# Shaping a minibinder against the Jesfedecavirus A2 protein

The starting design is a 71-residue minibinder whose two helices, joined by a short loop, lie against a mostly helical surface of the Jesfedecavirus A2 protein. All structures and effects on binding described here come from computation, not from experiment.

Target sequence: MSTQDKKAKVWSEENTALVVAAYKEKLEAEGAAAAADNDFLTSLAKKIGAPSDKSVRGKLAILGVYVKPEVTASLPKGNQLRKEHYLRALSNCLGLDEEVLDSFKNSKVDSLDAVTKAFGVTDVMGSAAKGYTISKVELVQRFMAYHGVDFDDLGEALSEQVA

Starting design: SNMERLLERQIRILERGIRHMNAHLEQLKKDFGADSVLVQIYEDAANEVKEMLEILRRKLRAQIAREEAQQ

Around the loop, the binder's Phe32, Val37 and Leu38 gather at the target's Phe104. Midway along, binder Met21 and Tyr42 meet target Phe143 and His147, and at the far end binder Leu56 and Lys59 rest against target Leu158. Throughout, residues numbered 90 or higher belong to the target, and all replacements are in the binder. The starting design is the first lead.

## Variant 1

Problem: Helix 1 receives asparagine in place of Gln10, histidine in place of Met21 and tryptophan in place of Leu28. What follows?

Solution: Predicted affinity decreases. The original residues touch the target's Asp153 and Ala157, Phe143, Met144 and His147, and Val115, respectively, but the variant cannot be placed reliably. Polarity at 21 or bulk at 28 may be responsible, though neither is tested alone.

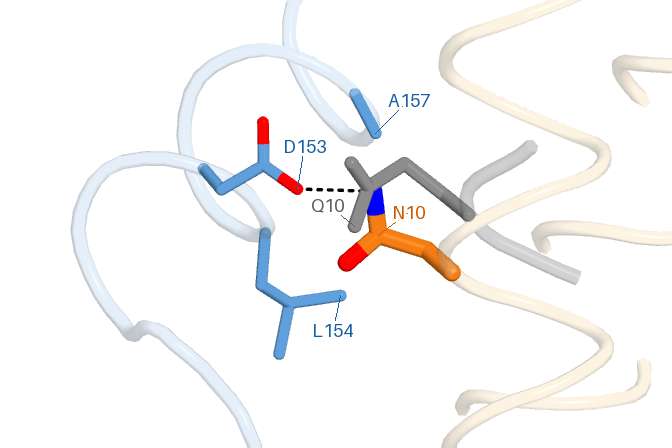
Asparagine in place of Gln10 near target Asp153, Leu154 and Ala157, with the old side chain gray, the new one orange and target residues blue. Only one of the repeated predictions is pictured each time, with dashes for its possible hydrogen bonds; the description keeps to bonds found in a majority of the models.

## Variant 2

Problem: What about asparagine in place of Gln10 and of Asp31 in helix 1, with methionine in place of Glu48 in helix 2?

Solution: This variant is expected to be a much stronger binder and becomes the current lead. Asn10 shifts from the target's Asp153 and Ala157 to Phe151, and Asn31 gives up a hydrogen bond to Ser111. Met48 loses the salt bridge to Lys136 but keeps Val140, a nonpolar neighbor it may suit better. Elsewhere, binder Ile13 gains Val149 and Tyr42 gains Ala118, while a few other contacts fade. The credit cannot be divided among the replacements.

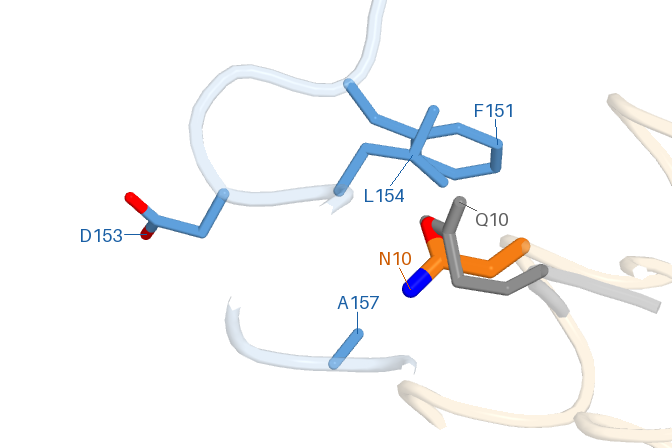
Asparagine in place of Gln10, with target Phe151, Asp153, Leu154 and Ala157.

## Variant 3

Problem: How does leucine in place of His20, in helix 1, fare?

Solution: It is predicted to destabilize the complex greatly. In the current lead, His20 hydrogen-bonds to the target's His147; leucine still touches that ring but cannot form the bond. Binder His24 takes up a bond to His147, yet Ile13 and Leu14 lose Val149, suggesting that the helix sits less well.

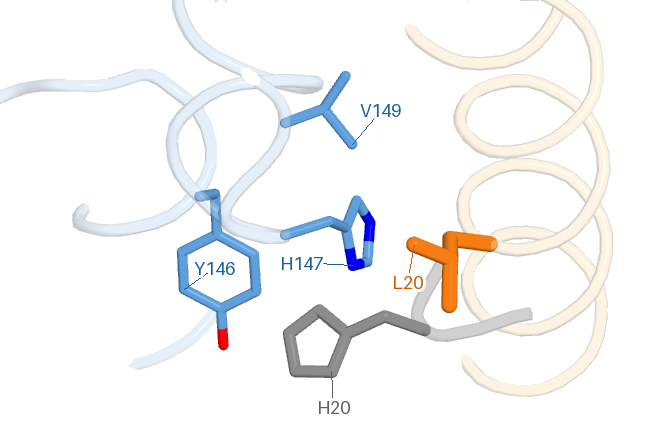
Leucine in place of His20, with target Tyr146, His147 and Val149.

## Variant 4

Problem: What happens with alanine in place of Met48, in helix 2?

Solution: A weaker binder is expected. Methionine reaches the target's Val140, whereas alanine holds no lasting contact, probably because it is too short.

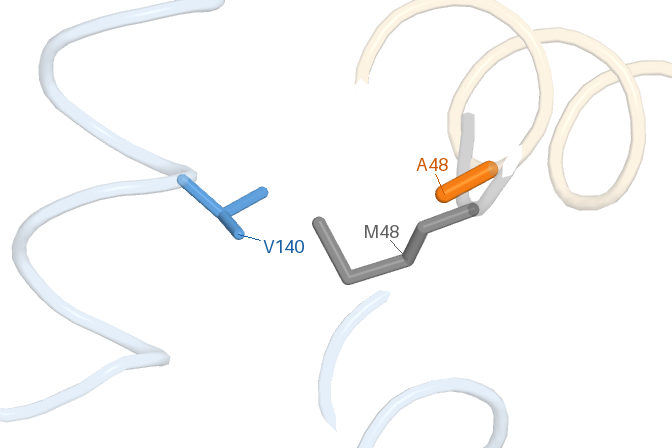
Alanine in place of Met48, with target Val140.

## Variant 5

Problem: What does tyrosine in place of Phe32, at the end of helix 1, do?

Solution: Predicted affinity decreases sharply. Phenylalanine nestles among the target's Phe104, Ser111, Leu112 and Val115, and with tyrosine no dependable binding arrangement emerges. The added hydroxyl may lack room or a partner in this largely nonpolar pocket.

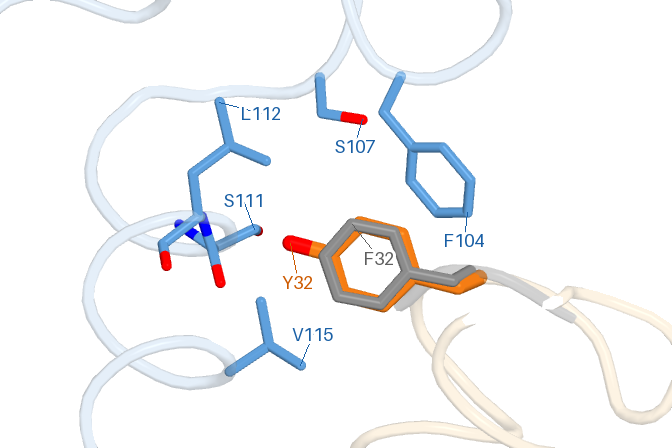
Tyrosine in place of Phe32, laid onto the earlier design's pose, with target Phe104, Ser107, Ser111, Leu112 and Val115.

## Variant 6

Problem: Helix 2 takes methionine in place of Tyr42 and serine in place of Arg58. What is the effect?

Solution: The pair is predicted to destabilize the complex severely, leaving the binder's position uncertain. Tyr42 lies against the target's Ala118, Phe119 and Phe143 and hydrogen-bonds to His147; methionine offers neither ring nor hydroxyl. Arg58 has no stable target contact, so position 42 is the likelier cause.

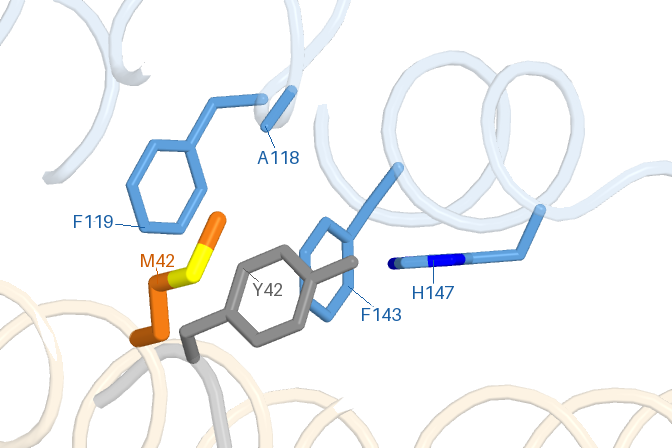
Methionine in place of Tyr42, with target Ala118, Phe119, Phe143 and His147.

## Variant 7

Problem: What comes of leucine in place of Val37, at the start of helix 2?

Solution: Expect a much weaker binder. Valine fits against the target's Val100 and Phe104, while the leucine variant finds no convincing way to dock. Both are hydrophobic, so size or branching is probably what matters.

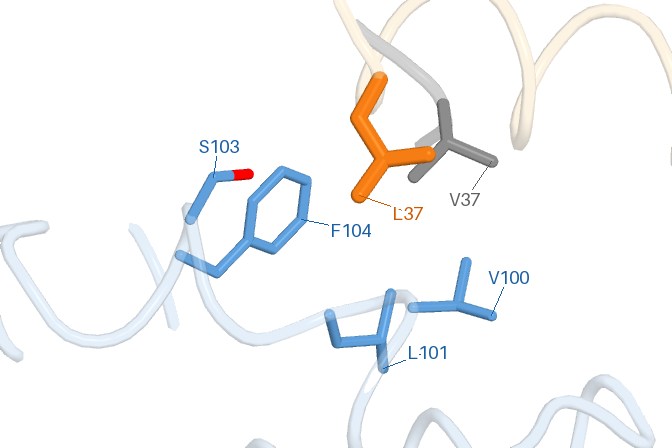
Leucine in place of Val37, with target Val100, Leu101, Ser103 and Phe104.

## Variant 8

Problem: How does the complex respond to phenylalanine in place of Leu28, in helix 1?

Solution: Predicted affinity increases, and this becomes the current lead. Leucine reaches only the target's Val115, while the ring also covers Ala114 and Ala118. These small residues plausibly leave room for a broader nonpolar face. Tryptophan in variant 1 may have been too large, but it came with other replacements.

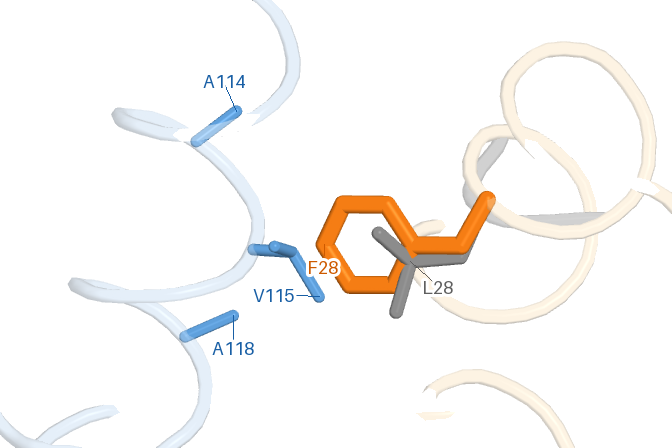
Phenylalanine in place of Leu28, with target Ala114, Val115 and Ala118.

## Variant 9

Problem: Helix 2 gets proline in place of Val37, lysine in place of Gln40 and glutamine in place of Lys59. What results?

Solution: A large decrease in affinity is predicted. Pro37 keeps the target's Val100 but loses Phe104, and Gln59 forfeits lysine's contact with Leu158, including a hydrogen bond to its backbone. Position 40 stays clear of the target either way. Losses at both ends of the helix could contribute.

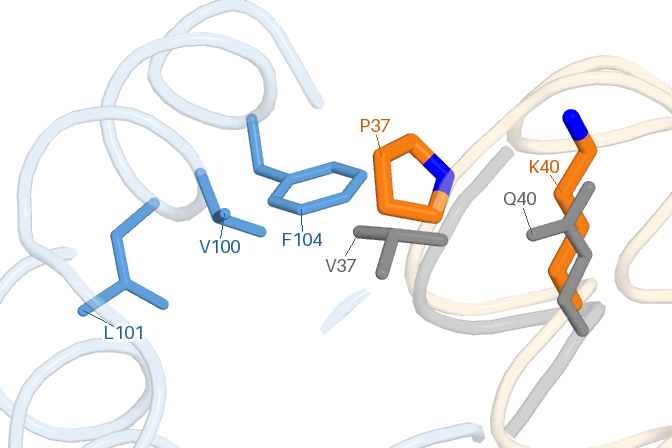
Proline in place of Val37 and lysine in place of Gln40, with target Val100, Leu101 and Phe104.

## Variant 10

Problem: What if serine stands in place of His20 in helix 1, and asparagine in place of Tyr42 in helix 2?

Solution: The variant is expected to be a far weaker binder, and its placement is unreliable. Both original residues hydrogen-bond to the target's His147, and their rings touch Tyr146 and Phe143, respectively. The replacements are polar but probably too short to do either job.

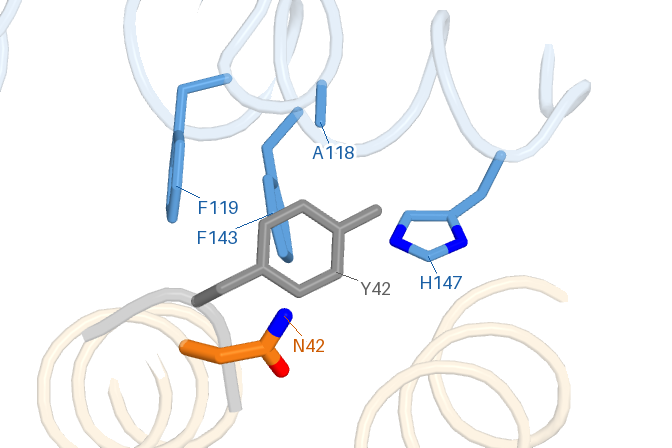
Asparagine in place of Tyr42, with target Ala118, Phe119, Phe143 and His147.

## Variant 11

Problem: What follows from alanine in place of Gly17 in helix 1 and leucine in place of Ala45 in helix 2?

Solution: Together they are predicted to stabilize the complex, and both pass into the current lead. Glycine only grazes the target's His147 and Val149, whereas Ala17 settles against His147. Leu45 keeps Phe143 and adds Phe119. Fuller nonpolar packing and alanine's preference for helices may both help.

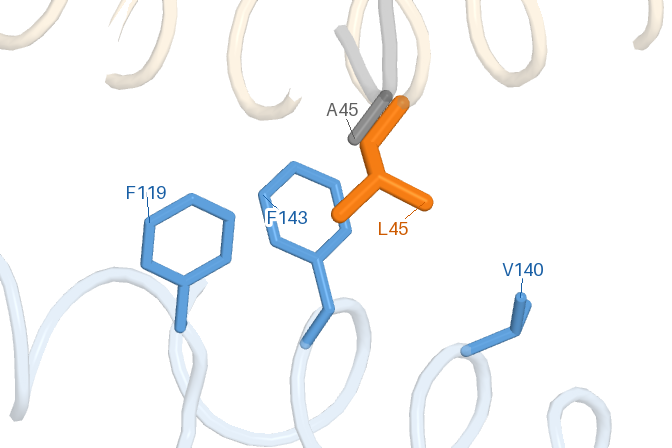
Leucine in place of Ala45, with target Phe119, Val140 and Phe143.

## Variant 12

Problem: Take glutamine in place of Asn10 and glutamate in place of Ala23 in helix 1, with glycine in place of Leu45 in helix 2. What changes?

Solution: Predicted affinity is about the same, so the current lead stays. Gln10 adds the target's Asp153 to the contact with Ala157, and position 23 remains off the interface. Gly45 loses Phe119 and only skims Phe143, which binder Met48 now touches. That may compensate, but Leu45 appears dispensable in this combination.

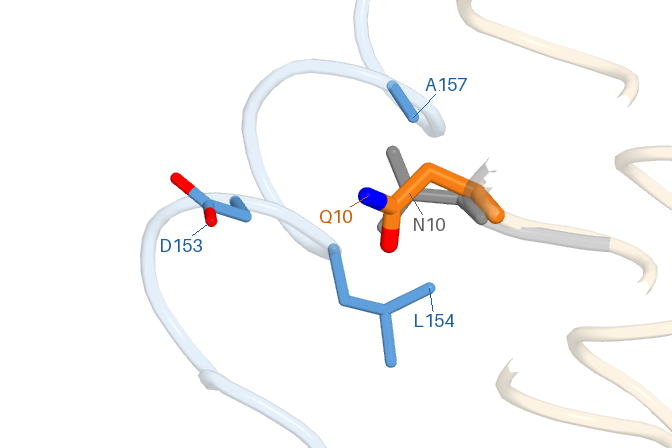
Glutamine in place of Asn10, with target Asp153, Leu154 and Ala157.

## Variant 13

Problem: What about glycine in place of Ala17 and alanine in place of Asn31 in helix 1, plus lysine in place of Ala62 in helix 2?

Solution: Predicted stability hardly moves, and nothing is carried forward. Gly17 and Ala31 loosen contact with the target's His147 and Ser111, respectively, and position 62 stays out of contact. Binder Val49 gains Phe143 and Met144, perhaps offsetting the losses.

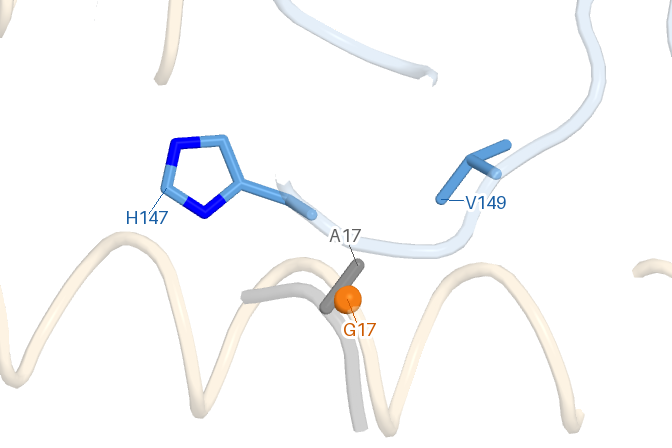
Glycine in place of Ala17, with target His147 and Val149.

## Variant 14

Problem: How do proline in place of Leu14 in helix 1 and glutamate in place of Leu38 in helix 2 fare?

Solution: They are predicted to destabilize the complex strongly, and no trustworthy pose remains. Leu14 normally meets the target's Val149 and Leu154, and Leu38 sits among Leu90, Leu101 and Phe104. Proline disrupts helices and a buried charge is costly, so either could be responsible.

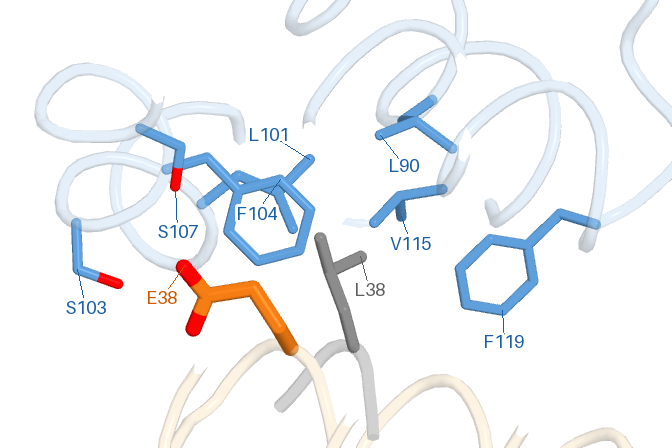
Glutamate in place of Leu38, with target Leu90, Leu101, Ser103, Phe104, Ser107, Val115 and Phe119.

## Variant 15

Problem: What happens with lysine in place of Leu6 in helix 1 and isoleucine in place of Leu38 in helix 2?

Solution: A binder of similar strength is expected, and the current lead holds. Lys6 trades the target's Ala157 for salt bridges to Glu156 and Glu160, which may be worth little so near solvent. Ile38 keeps Leu101 and Phe104 and exchanges Leu90 for Val115 and Phe119, suggesting that this pocket accepts another hydrophobic shape.

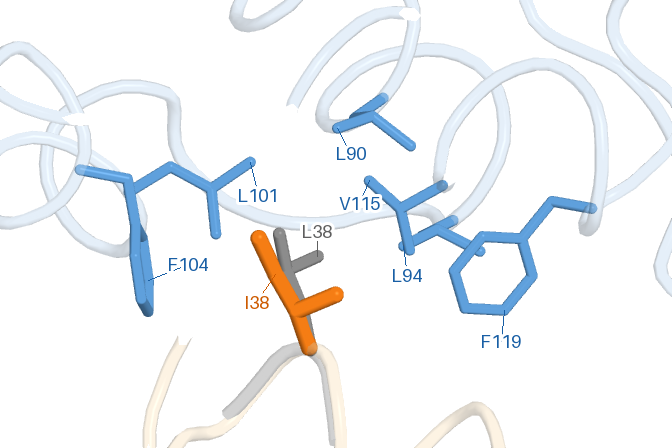
Isoleucine in place of Leu38, with target Leu90, Leu94, Leu101, Phe104, Val115 and Phe119.

## Variant 16

Problem: Helix 2 carries glutamine in place of Met48 and valine in place of Leu56. What is the outcome?

Solution: Predicted affinity is essentially unchanged, so neither replacement is kept. Gln48 only brushes the target's Val140, and Val56 withdraws from Ala157, lightly touching Leu154 and Leu158. Binder Val49 gains Phe143 and Met144, which may compensate. The contacts do not fully explain why glutamine at 48 is tolerated when alanine was not.

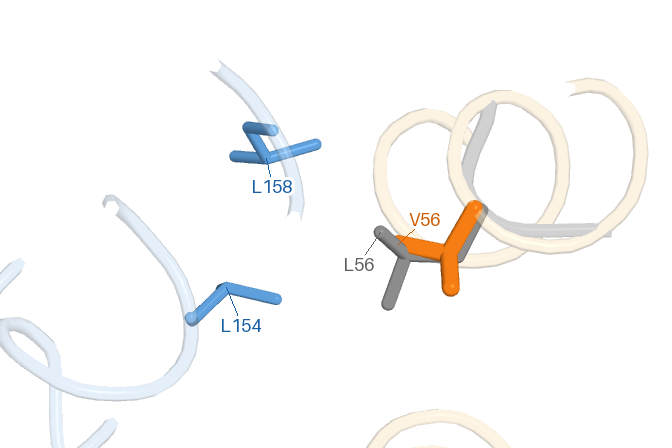
Valine in place of Leu56, the old binder laid onto the new pose, with target Leu154 and Leu158.

## Variant 17

Problem: What does threonine in place of Ala46, in helix 2, do?

Solution: It is predicted to leave stability about where it was, and the current lead remains. Both side chains make only glancing contact with the target's Phe143, so little is apparently at stake.

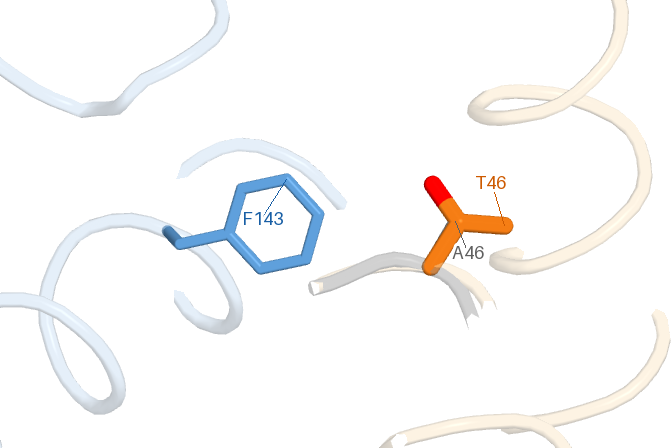
Threonine in place of Ala46, with target Phe143.

## What the target wants

The best design is variant 11, which carries Asn10, Ala17, Phe28, Asn31, Leu45 and Met48. It is expected to be a much stronger binder than the starting design, and its interface is modelled with confidence.

Final design: SNMERLLERNIRILERAIRHMNAHLEQFKKNFGADSVLVQIYEDLANMVKEMLEILRRKLRAQIAREEAQQ

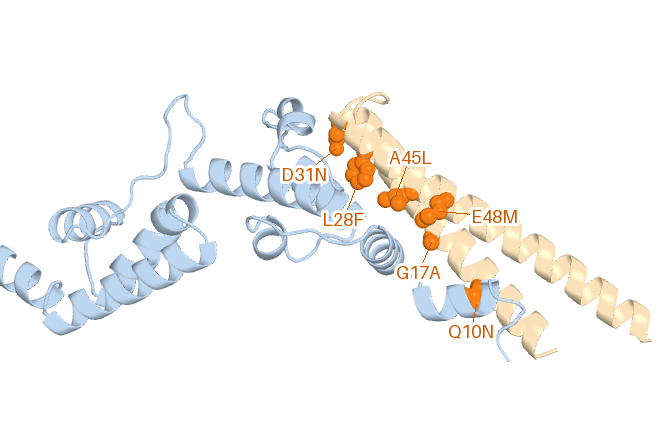
The final complex, with the target pale blue, the binder pale orange and side chains that differ from the start as orange spheres.

The predictions favor a closely fitted hydrophobic cluster around the target's Phe104 and Val115: phenylalanine at binder positions 28 and 32, valine at 37, and leucine or isoleucine at 38. Near target His147, they favor histidine at 20 and tyrosine at 42, rings able to hydrogen-bond, although His20 is not a steady contact in the final model.

Ala17 and Leu45 help as a pair, yet each can be lost in some combination. Position 48 prefers a side chain longer than alanine, while 6, 10, 31, 46 and 56 appear forgiving. Leu14 and Lys59 also hold the target, though neither is tested alone.

The predictions argue against tyrosine at 32 and leucine at 20 or 37. On the weaker evidence of combined replacements, they also disfavor losing Tyr42, burying a charge at 38 and putting proline in either helix.